Target, shikimate kinase from Listeria: MVKQLILTGFMGAGKTTIGELLAQKMALPFIDIDKMIEKEQGKSIRAIFDTEGEEVFRKMEQAKLTDLRETSAVISTGGGIVLNEMNQTLLIQHPAPVFYLKTSPKIFLNRLRNDKTRPLLQAKTSEEVIAIFESRTPLYEKTANYVITTDHKDPYEIADEILAQIQ

Starting design, a 67-residue minibinder: MSRTPLEEYERLYDEFKDRPDDLDEALEAFLEFLREAKEEGNASQEQVDYFTEEFLEALQELAERAQ

Modelled complex:
Amino acid sequence: MVKQLILTGFMGAGKTTIGELLAQKMALPFIDIDKMIEKEQGKSIRAIFDTEGEEVFRKMEQAKLTDLRETSAVISTGGGIVLNEMNQTLLIQHPAPVFYLKTSPKIFLNRLRNDKTRPLLQAKTSEEVIAIFESRTPLYEKTANYVITTDHKDPYEIADEILAQIQ
Amino acid sequence: MSRTPLEEYERLYDEFKDRPDDLDEALEAFLEFLREAKEEGNASQEQVDYFTEEFLEALQELAERAQ
């Protein structure tokens, strides 16, 4: 029986909602690495970034991946975890299956728009968001055992798709 | 004495957290701020990338709560 899995993906991919559903269905705890770091440090990720910098924060992520290696849980990671090469290596070598939750950037942007009769965001703004998604996609794919597209699926469908892969 | 990316993040979040119908407007305003800050030498590309991602995540959470 699989007793651990890891969720990666860009923010807004539903890692928390899907992770909590998976944890429920698997009778495992749900662990969000970012929340764990914030609790231990007594400050937000933004404050850690501002006061200690990105490199220090990526080492905190690295420590959590290492410490949780044998922990039975559904684990959610921050969207930037794949930006650090050591964290990439830790994910690739991790004994738990890693699931990349892939959401198209246009679906993400459409969620911010209330009135569907209005044009999408200005082209420059859309291009900037798409560029961030595109820069991350190869890193998420390289570090994942499974890629699960989330577009047009509800969270229960996605959780069931993930459970099917580990049976 | 220009605002920092963090100060503008907080200002826009506070303005739009109770306006979930206007979150695309919040995003456009913030990215315009970041573009101008970078052009003026008041933000690095690293700061632009980081704060763009943070604000997108915050807005997505607000959009999800409104559904």

The binder's second and third helices lay against a largely hydrophobic target surface that included Met11, Phe108, Leu112, Leu121 and Val129. Charged target residues bordered it, among them Arg118, Glu128 and Arg136, while the binder's first and third helices met target Arg46 and Asp50. All structures and changes in binding described here came from computation, not experiment.

## Step 1: Positions 9, 31 and 56

Y9Q, L31M and L56H together were inferior to the parent sequence by the score. Binder Gln9 kept the hydrogen bond to target Arg46 but lost tyrosine's packing, while Met31 added target Val129. His56 traded Val129 for target Phe133, placing a polar ring in greasy surroundings, a possible cost.

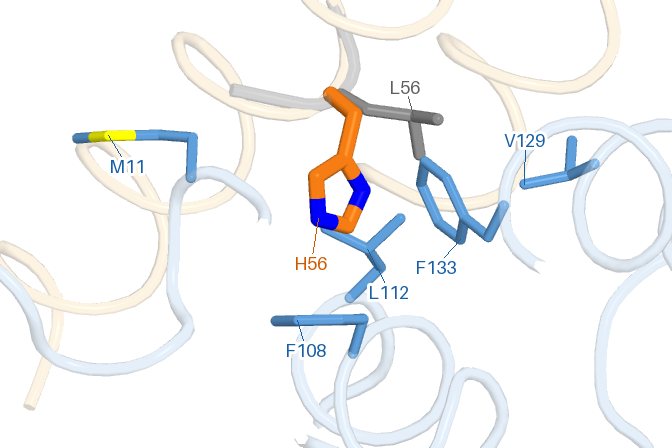
L56H near target Phe108, Val129 and Phe133, with the old side chain gray, the new one orange and target residues blue. Throughout, dashed lines are the polar contacts of just the one model drawn; the discussion ignores those that don't recur across predictions.

## Step 2: Position 35

R35A alone proved inferior. Binder Arg35 had packed against target Lys124 and Glu128, forming a salt bridge with the latter. Alanine reached neither, suggesting that these contacts outweighed any repulsion from Lys124.

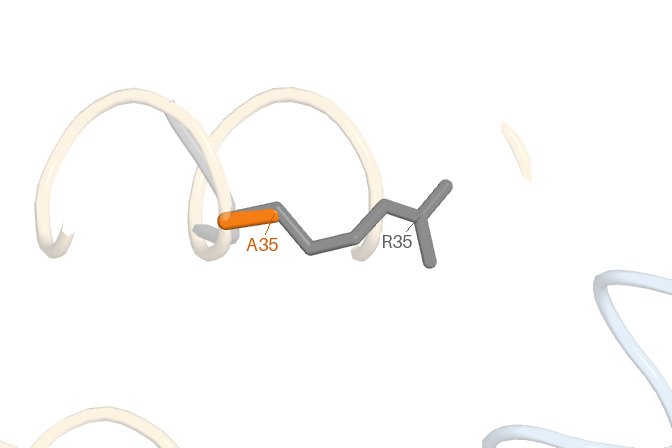
R35A, with the old binder overlaid on the new pose and no target residue close enough to draw.

## Step 3: Positions 9 and 28

Pairing Y9T with E28L gave a far inferior design that could not be placed reliably on the target. Binder Tyr9 had hydrogen-bonded to target Arg46, and Glu28 to the backbone of target Gln122. Threonine is much shorter than tyrosine, and leucine's side chain cannot hydrogen-bond, so either mutation might have been responsible.

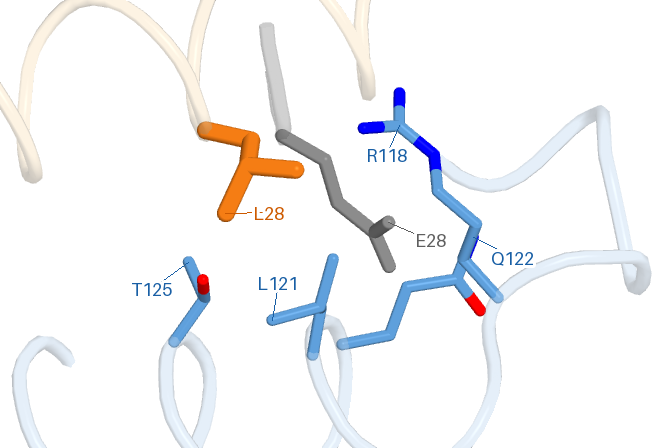
E28L beside target Leu121, Gln122 and Thr125.

## Step 4: Positions 53, 59 and 63

E53D, L59F and A63E were far inferior by the score, leaving the binding mode uncertain. Shortening binder Glu53 may have strained its salt bridge to target Arg136. Phenylalanine could also have crowded target Leu112, where Leu59 had rested. Ala63 had only grazed target Arg111.

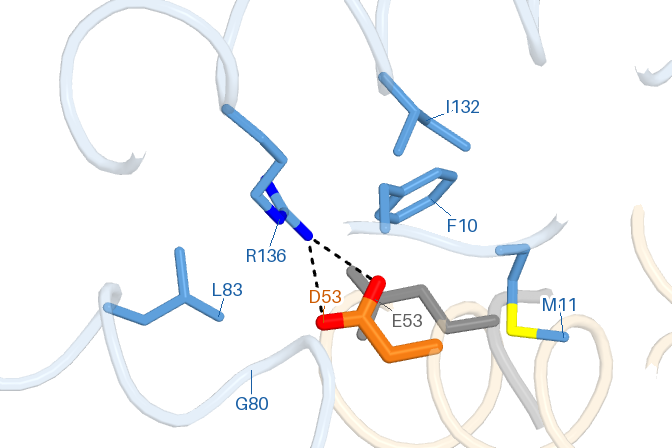
E53D near target Met11, Ile132 and Arg136.

## Step 5: Positions 21, 46 and 56

The combination of D21N, E46L and L56F came out inferior. Yet binder Asn21 hydrogen-bonded to target Asn114, Leu46 removed a like-charge pairing with target Glu54, and Phe56 reached further across the hydrophobic patch. Elsewhere, binder Tyr50 and Glu54 lost contacts with target Arg46, perhaps offsetting these gains.

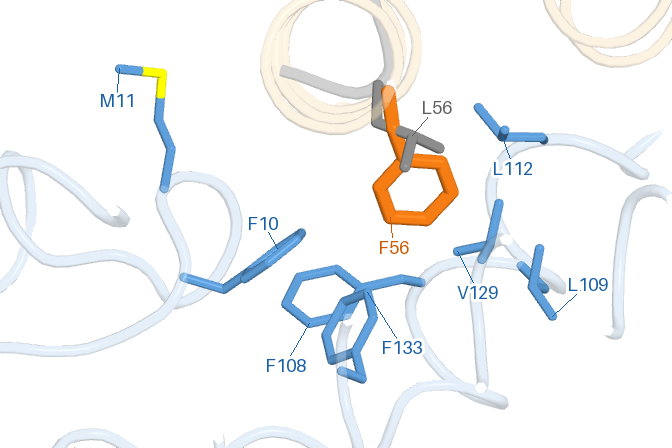
L56F among target Phe10, Phe108, Leu109, Leu112, Val129 and Phe133.

## Step 6: Positions 35 and 60

With R35D and Q60H, the design was again inferior. Reversing the charge gave binder Asp35 a salt bridge to target Lys124 but set it against the like-charged Glu128, possibly a poor exchange. Binder His60 kept glutamine's contacts and added target Leu112.

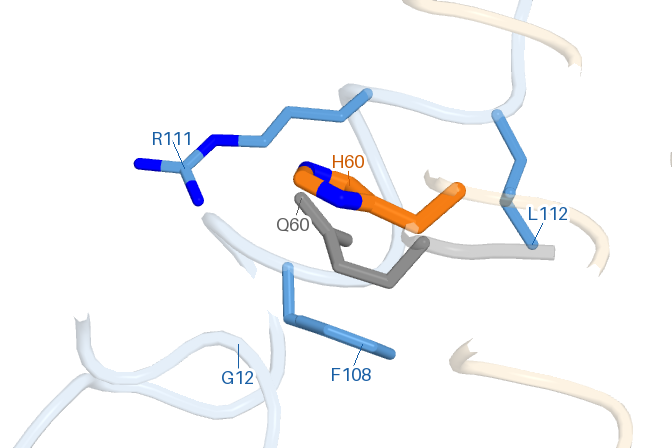
Q60H beside target Phe108, Arg111 and Leu112.

## Step 7: Position 51

F51N left the score essentially level. Neither side chain touched the target steadily. Binder Tyr50 lost its hydrogen bond to target Arg46, and binder Glu54 its salt bridge, so these links appeared dispensable here. Phe51 was retained.

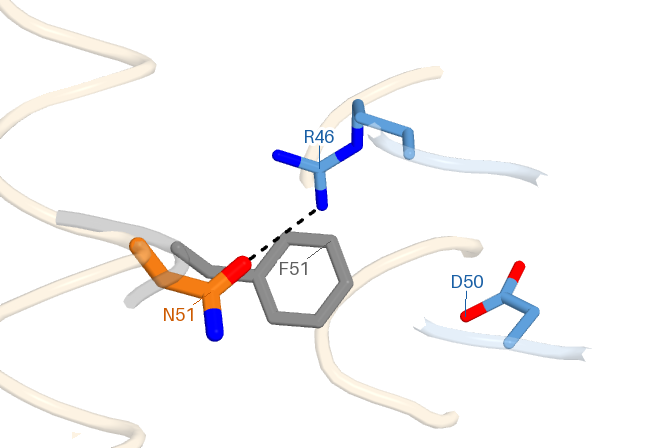
F51N near target Arg46 and Asp50.

## Step 8: Position 35

The conservative mutation R35K was inferior by the score. Binder Lys35 remained near the positive target Lys124 but made no salt bridge to Glu128. Charge alone seemed insufficient, and arginine's longer reach and broad guanidinium group probably mattered.

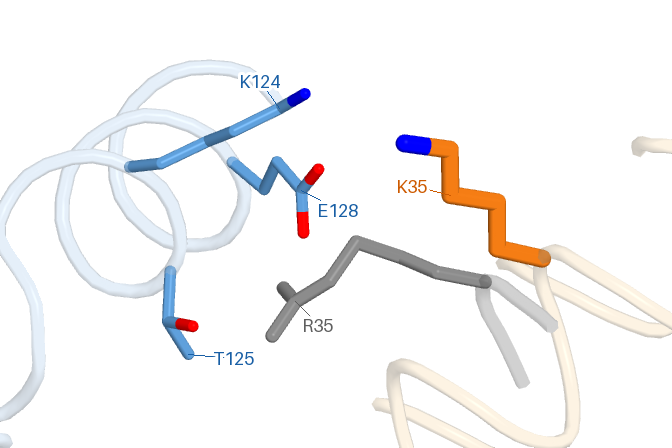
R35K near target Lys124, Thr125 and Glu128.

## Step 9: Position 27

L27D was inferior, and no dependable pose emerged. Binder Leu27 had rested on target Leu121 and Thr125. Burying a carboxylate there would strip away its water without supplying an opposite charge, a likely reason for the setback.

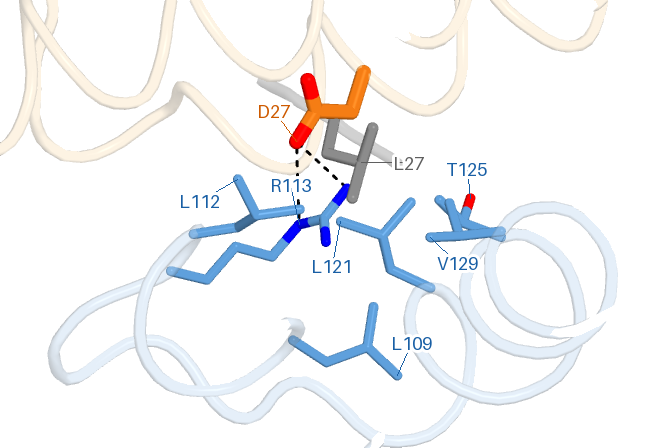
L27D facing target Leu112, Leu121, Thr125 and Val129.

## Step 10: Positions 27, 52 and 56

L27F, T52V and L56F were superior by the score, and this design became the parent sequence. Binder Phe27 kept leucine's contacts and added target Leu109, Leu112 and Val129. Val52 gained target Met11, while Phe56 covered target Met11, Gly12, Phe108, Leu109 and Leu112.

Fuller hydrophobic packing plausibly explained the gain, though no single mutation could be credited. L56F had also appeared in the inferior design of step 5, so it was no guarantee by itself.

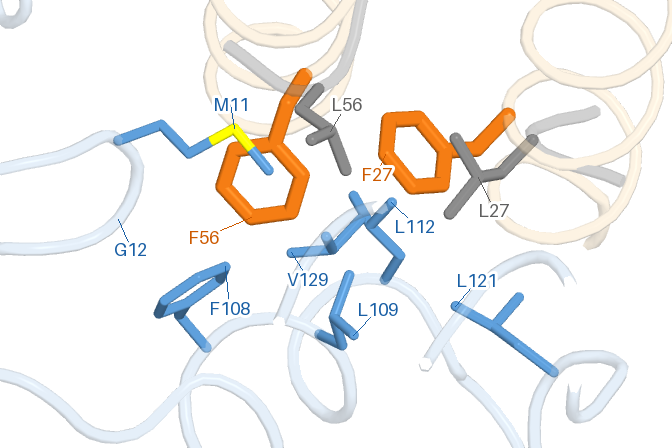
L27F and L56F against target Met11, Phe108, Leu109, Leu112, Leu121 and Val129.

## Step 11: Position 60

Q60A made no appreciable difference. In the new parent sequence, binder Gln60 only brushed target Gly12, Arg111 and Leu112, so trimming it removed little. The mutation was not adopted.

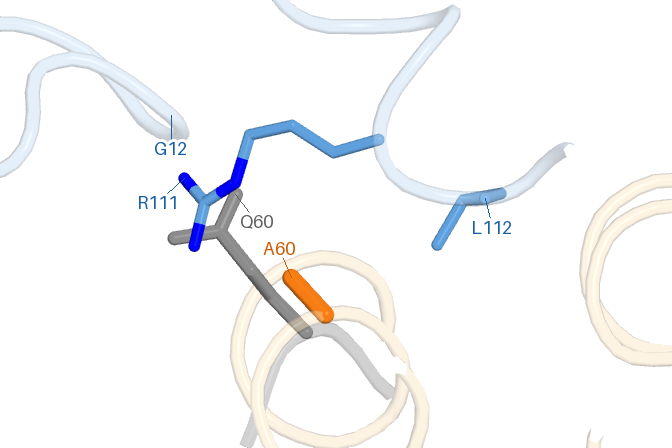
Q60A near target Gly12, Arg111 and Leu112.

## Step 12: Positions 28, 49 and 50

Combining E28L, D49M and Y50H produced a far inferior design. Binder Leu28 lost glutamate's hydrogen bonds to target Gln122 and Thr125, and His50 kept only target Phe49 from tyrosine's contacts. Although Met49 gained target Phe10 and Arg136, the binder shifted, and its Phe27 left target Leu121, Thr125 and Val129. Weakening two flanking anchors may have unseated the central packing.

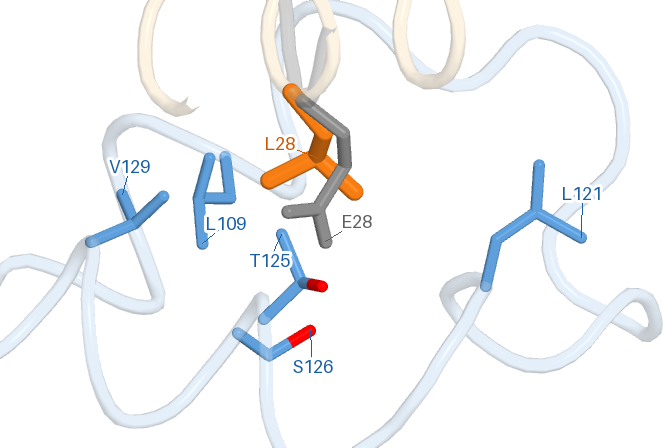
E28L near target Leu121, Thr125 and Val129, with the old binder overlaid on the new pose.

## Step 13: Position 48

V48A was superior by the score and was carried forward. Neither residue made steady contact with the target, and binder Glu53 even lost hydrogen bonds to the backbone of target Met11 and Gly79. The contacts did not explain the gain, though alanine's preference for helices may have helped.

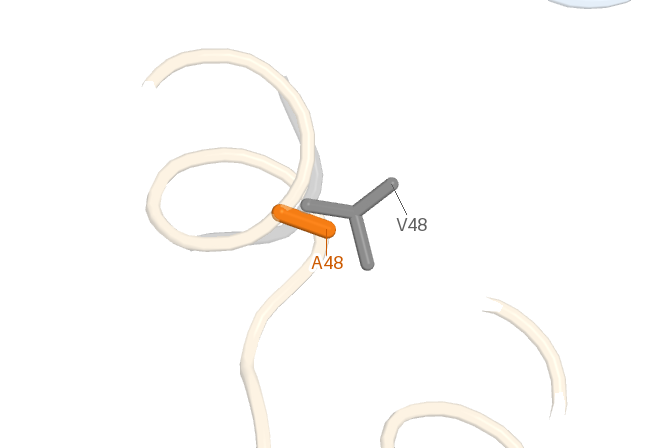
V48A, with no target residue close enough to draw.

## Step 14: Positions 27, 35 and 50

F27Q, R35A and Y50E left the design far inferior, without a trustworthy placement. They removed the binder's ring against target Leu109, Leu112 and Leu121, its salt bridge to target Glu128, and its ring against target Ile45, Arg46 and Phe49. Only R35A had been shown to hurt on its own.

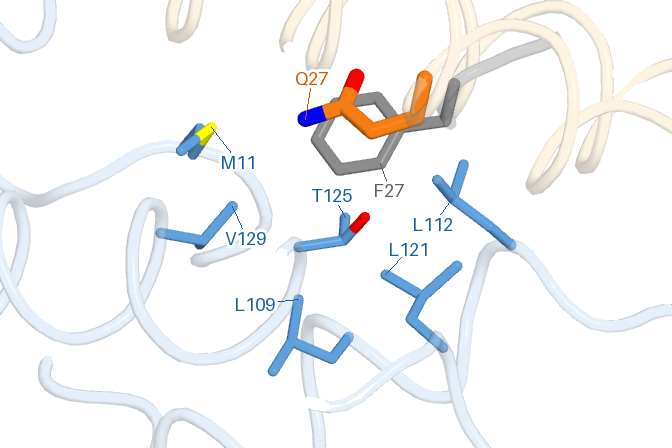
F27Q among target Leu109, Leu112, Leu121 and Val129.

## Step 15: Positions 21, 53 and 63

By the score, D21S, E53Q and A63T were inferior. Binder Ser21 lost aspartate's hydrogen bond to target Asn114, and Thr63 made only glancing contacts. Neutral Gln53 reduced the salt bridge with target Arg136 to a hydrogen bond, which probably offered less attraction.

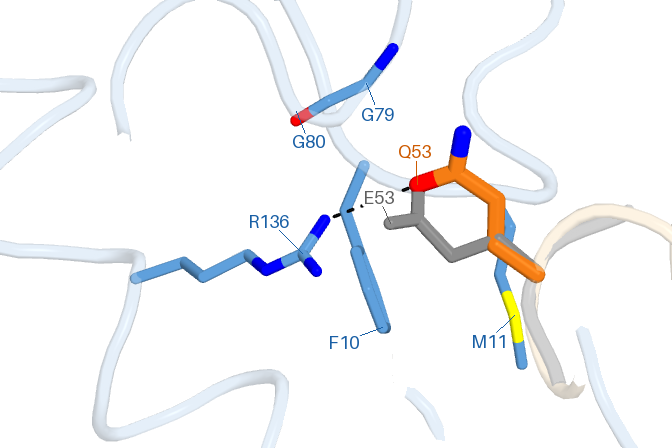
E53Q near target Met11, Gly79 and Arg136.

## Step 16: Positions 23, 50 and 56

A far inferior design resulted from L23M, Y50T and F56M. Binder Met23 skimmed target Leu112 as leucine had, but Thr50 lost target Ile45 and Arg46, and Met56 lost target Phe108. These smaller replacements presumably could not fill the space of the two aromatic rings.

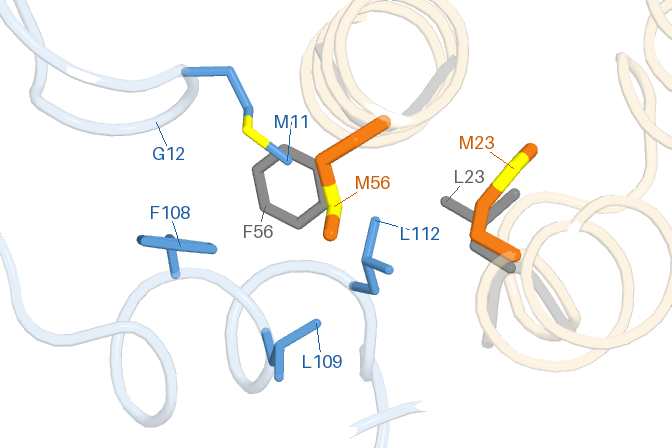
F56M and L23M near target Met11, Phe108, Leu109 and Leu112.

## Step 17: Positions 47 and 50

Q47K with Y50F proved superior, giving a new parent sequence. Where glutamine had made little contact, binder Lys47 packed against target Phe49 and formed a salt bridge with target Asp50. Binder Phe50 gave up the hydrogen bond to target Arg46 but preserved the packing, suggesting that the ring mattered more than the hydroxyl. The two contributions were not separated.

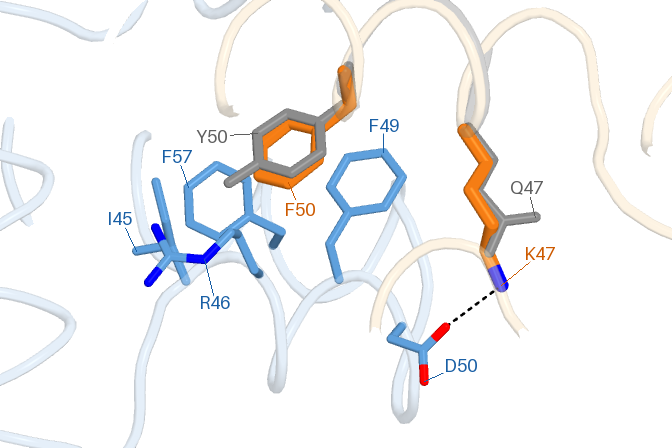
Y50F and Q47K beside target Ile45, Arg46, Phe49 and Asp50.

## Step 18: Positions 23, 35 and 67

L23K, R35G and Q67E were inferior to the parent sequence. Binder Lys23 gained a hydrogen bond to target Asn114, and position 67 stayed clear of the target. Gly35 forfeited the salt bridge to target Glu128, a likely cost given steps 2 and 8, and glycine also tends to destabilize helices.

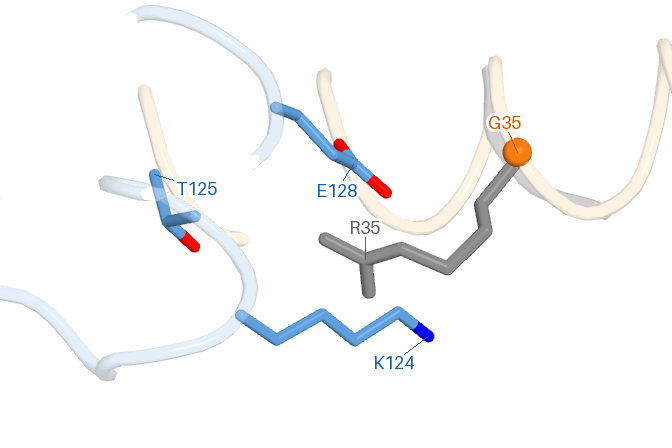
R35G near target Lys124, Thr125 and Glu128.

## What the predictions favored

The best design came from step 17 and carried L27F, Q47K, V48A, Y50F, T52V and L56F. It was far superior to the start by the score, with a confidently predicted interface.

Final sequence: MSRTPLEEYERLYDEFKDRPDDLDEAFEAFLEFLREAKEEGNASQEKADFFVEEFFEALQELAERAQ

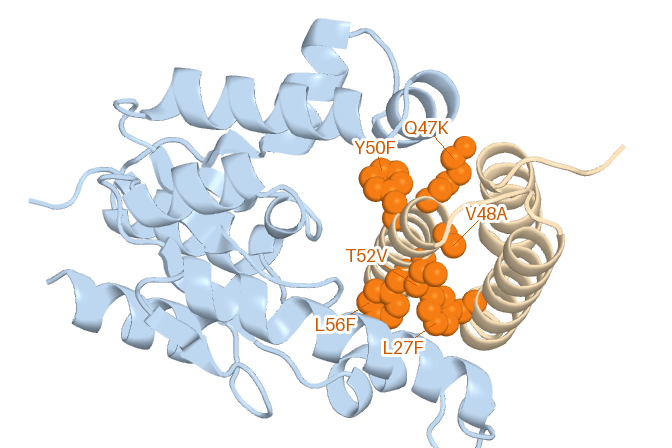
The final complex, with the target pale blue, the binder pale orange and side chains that differ from the start as orange spheres.

The predictions favored three aromatic binder residues: Phe27 and Phe56 on the hydrophobic patch around target Leu109 and Leu112, and Phe50 against target Ile45, Arg46 and Phe49. Binder Val52 added nonpolar contact with target Met11, and Ala48 was preferred away from the interface.

Around this core, the modelled interface paired binder Arg35 with target Glu128, Glu53 with target Arg136, Lys47 with target Asp50, and Glu28 with target Gln122 and Thr125. Binder positions 51 and 60 tolerated the single substitutions tried.

The clearest things to avoid were a negative charge at binder position 27 and replacing Arg35, even with lysine. With less certainty, because the mutations came in groups, the predictions also disfavored shrinking the rings at 50 and 56, placing leucine at 28, and shortening or neutralizing Glu53.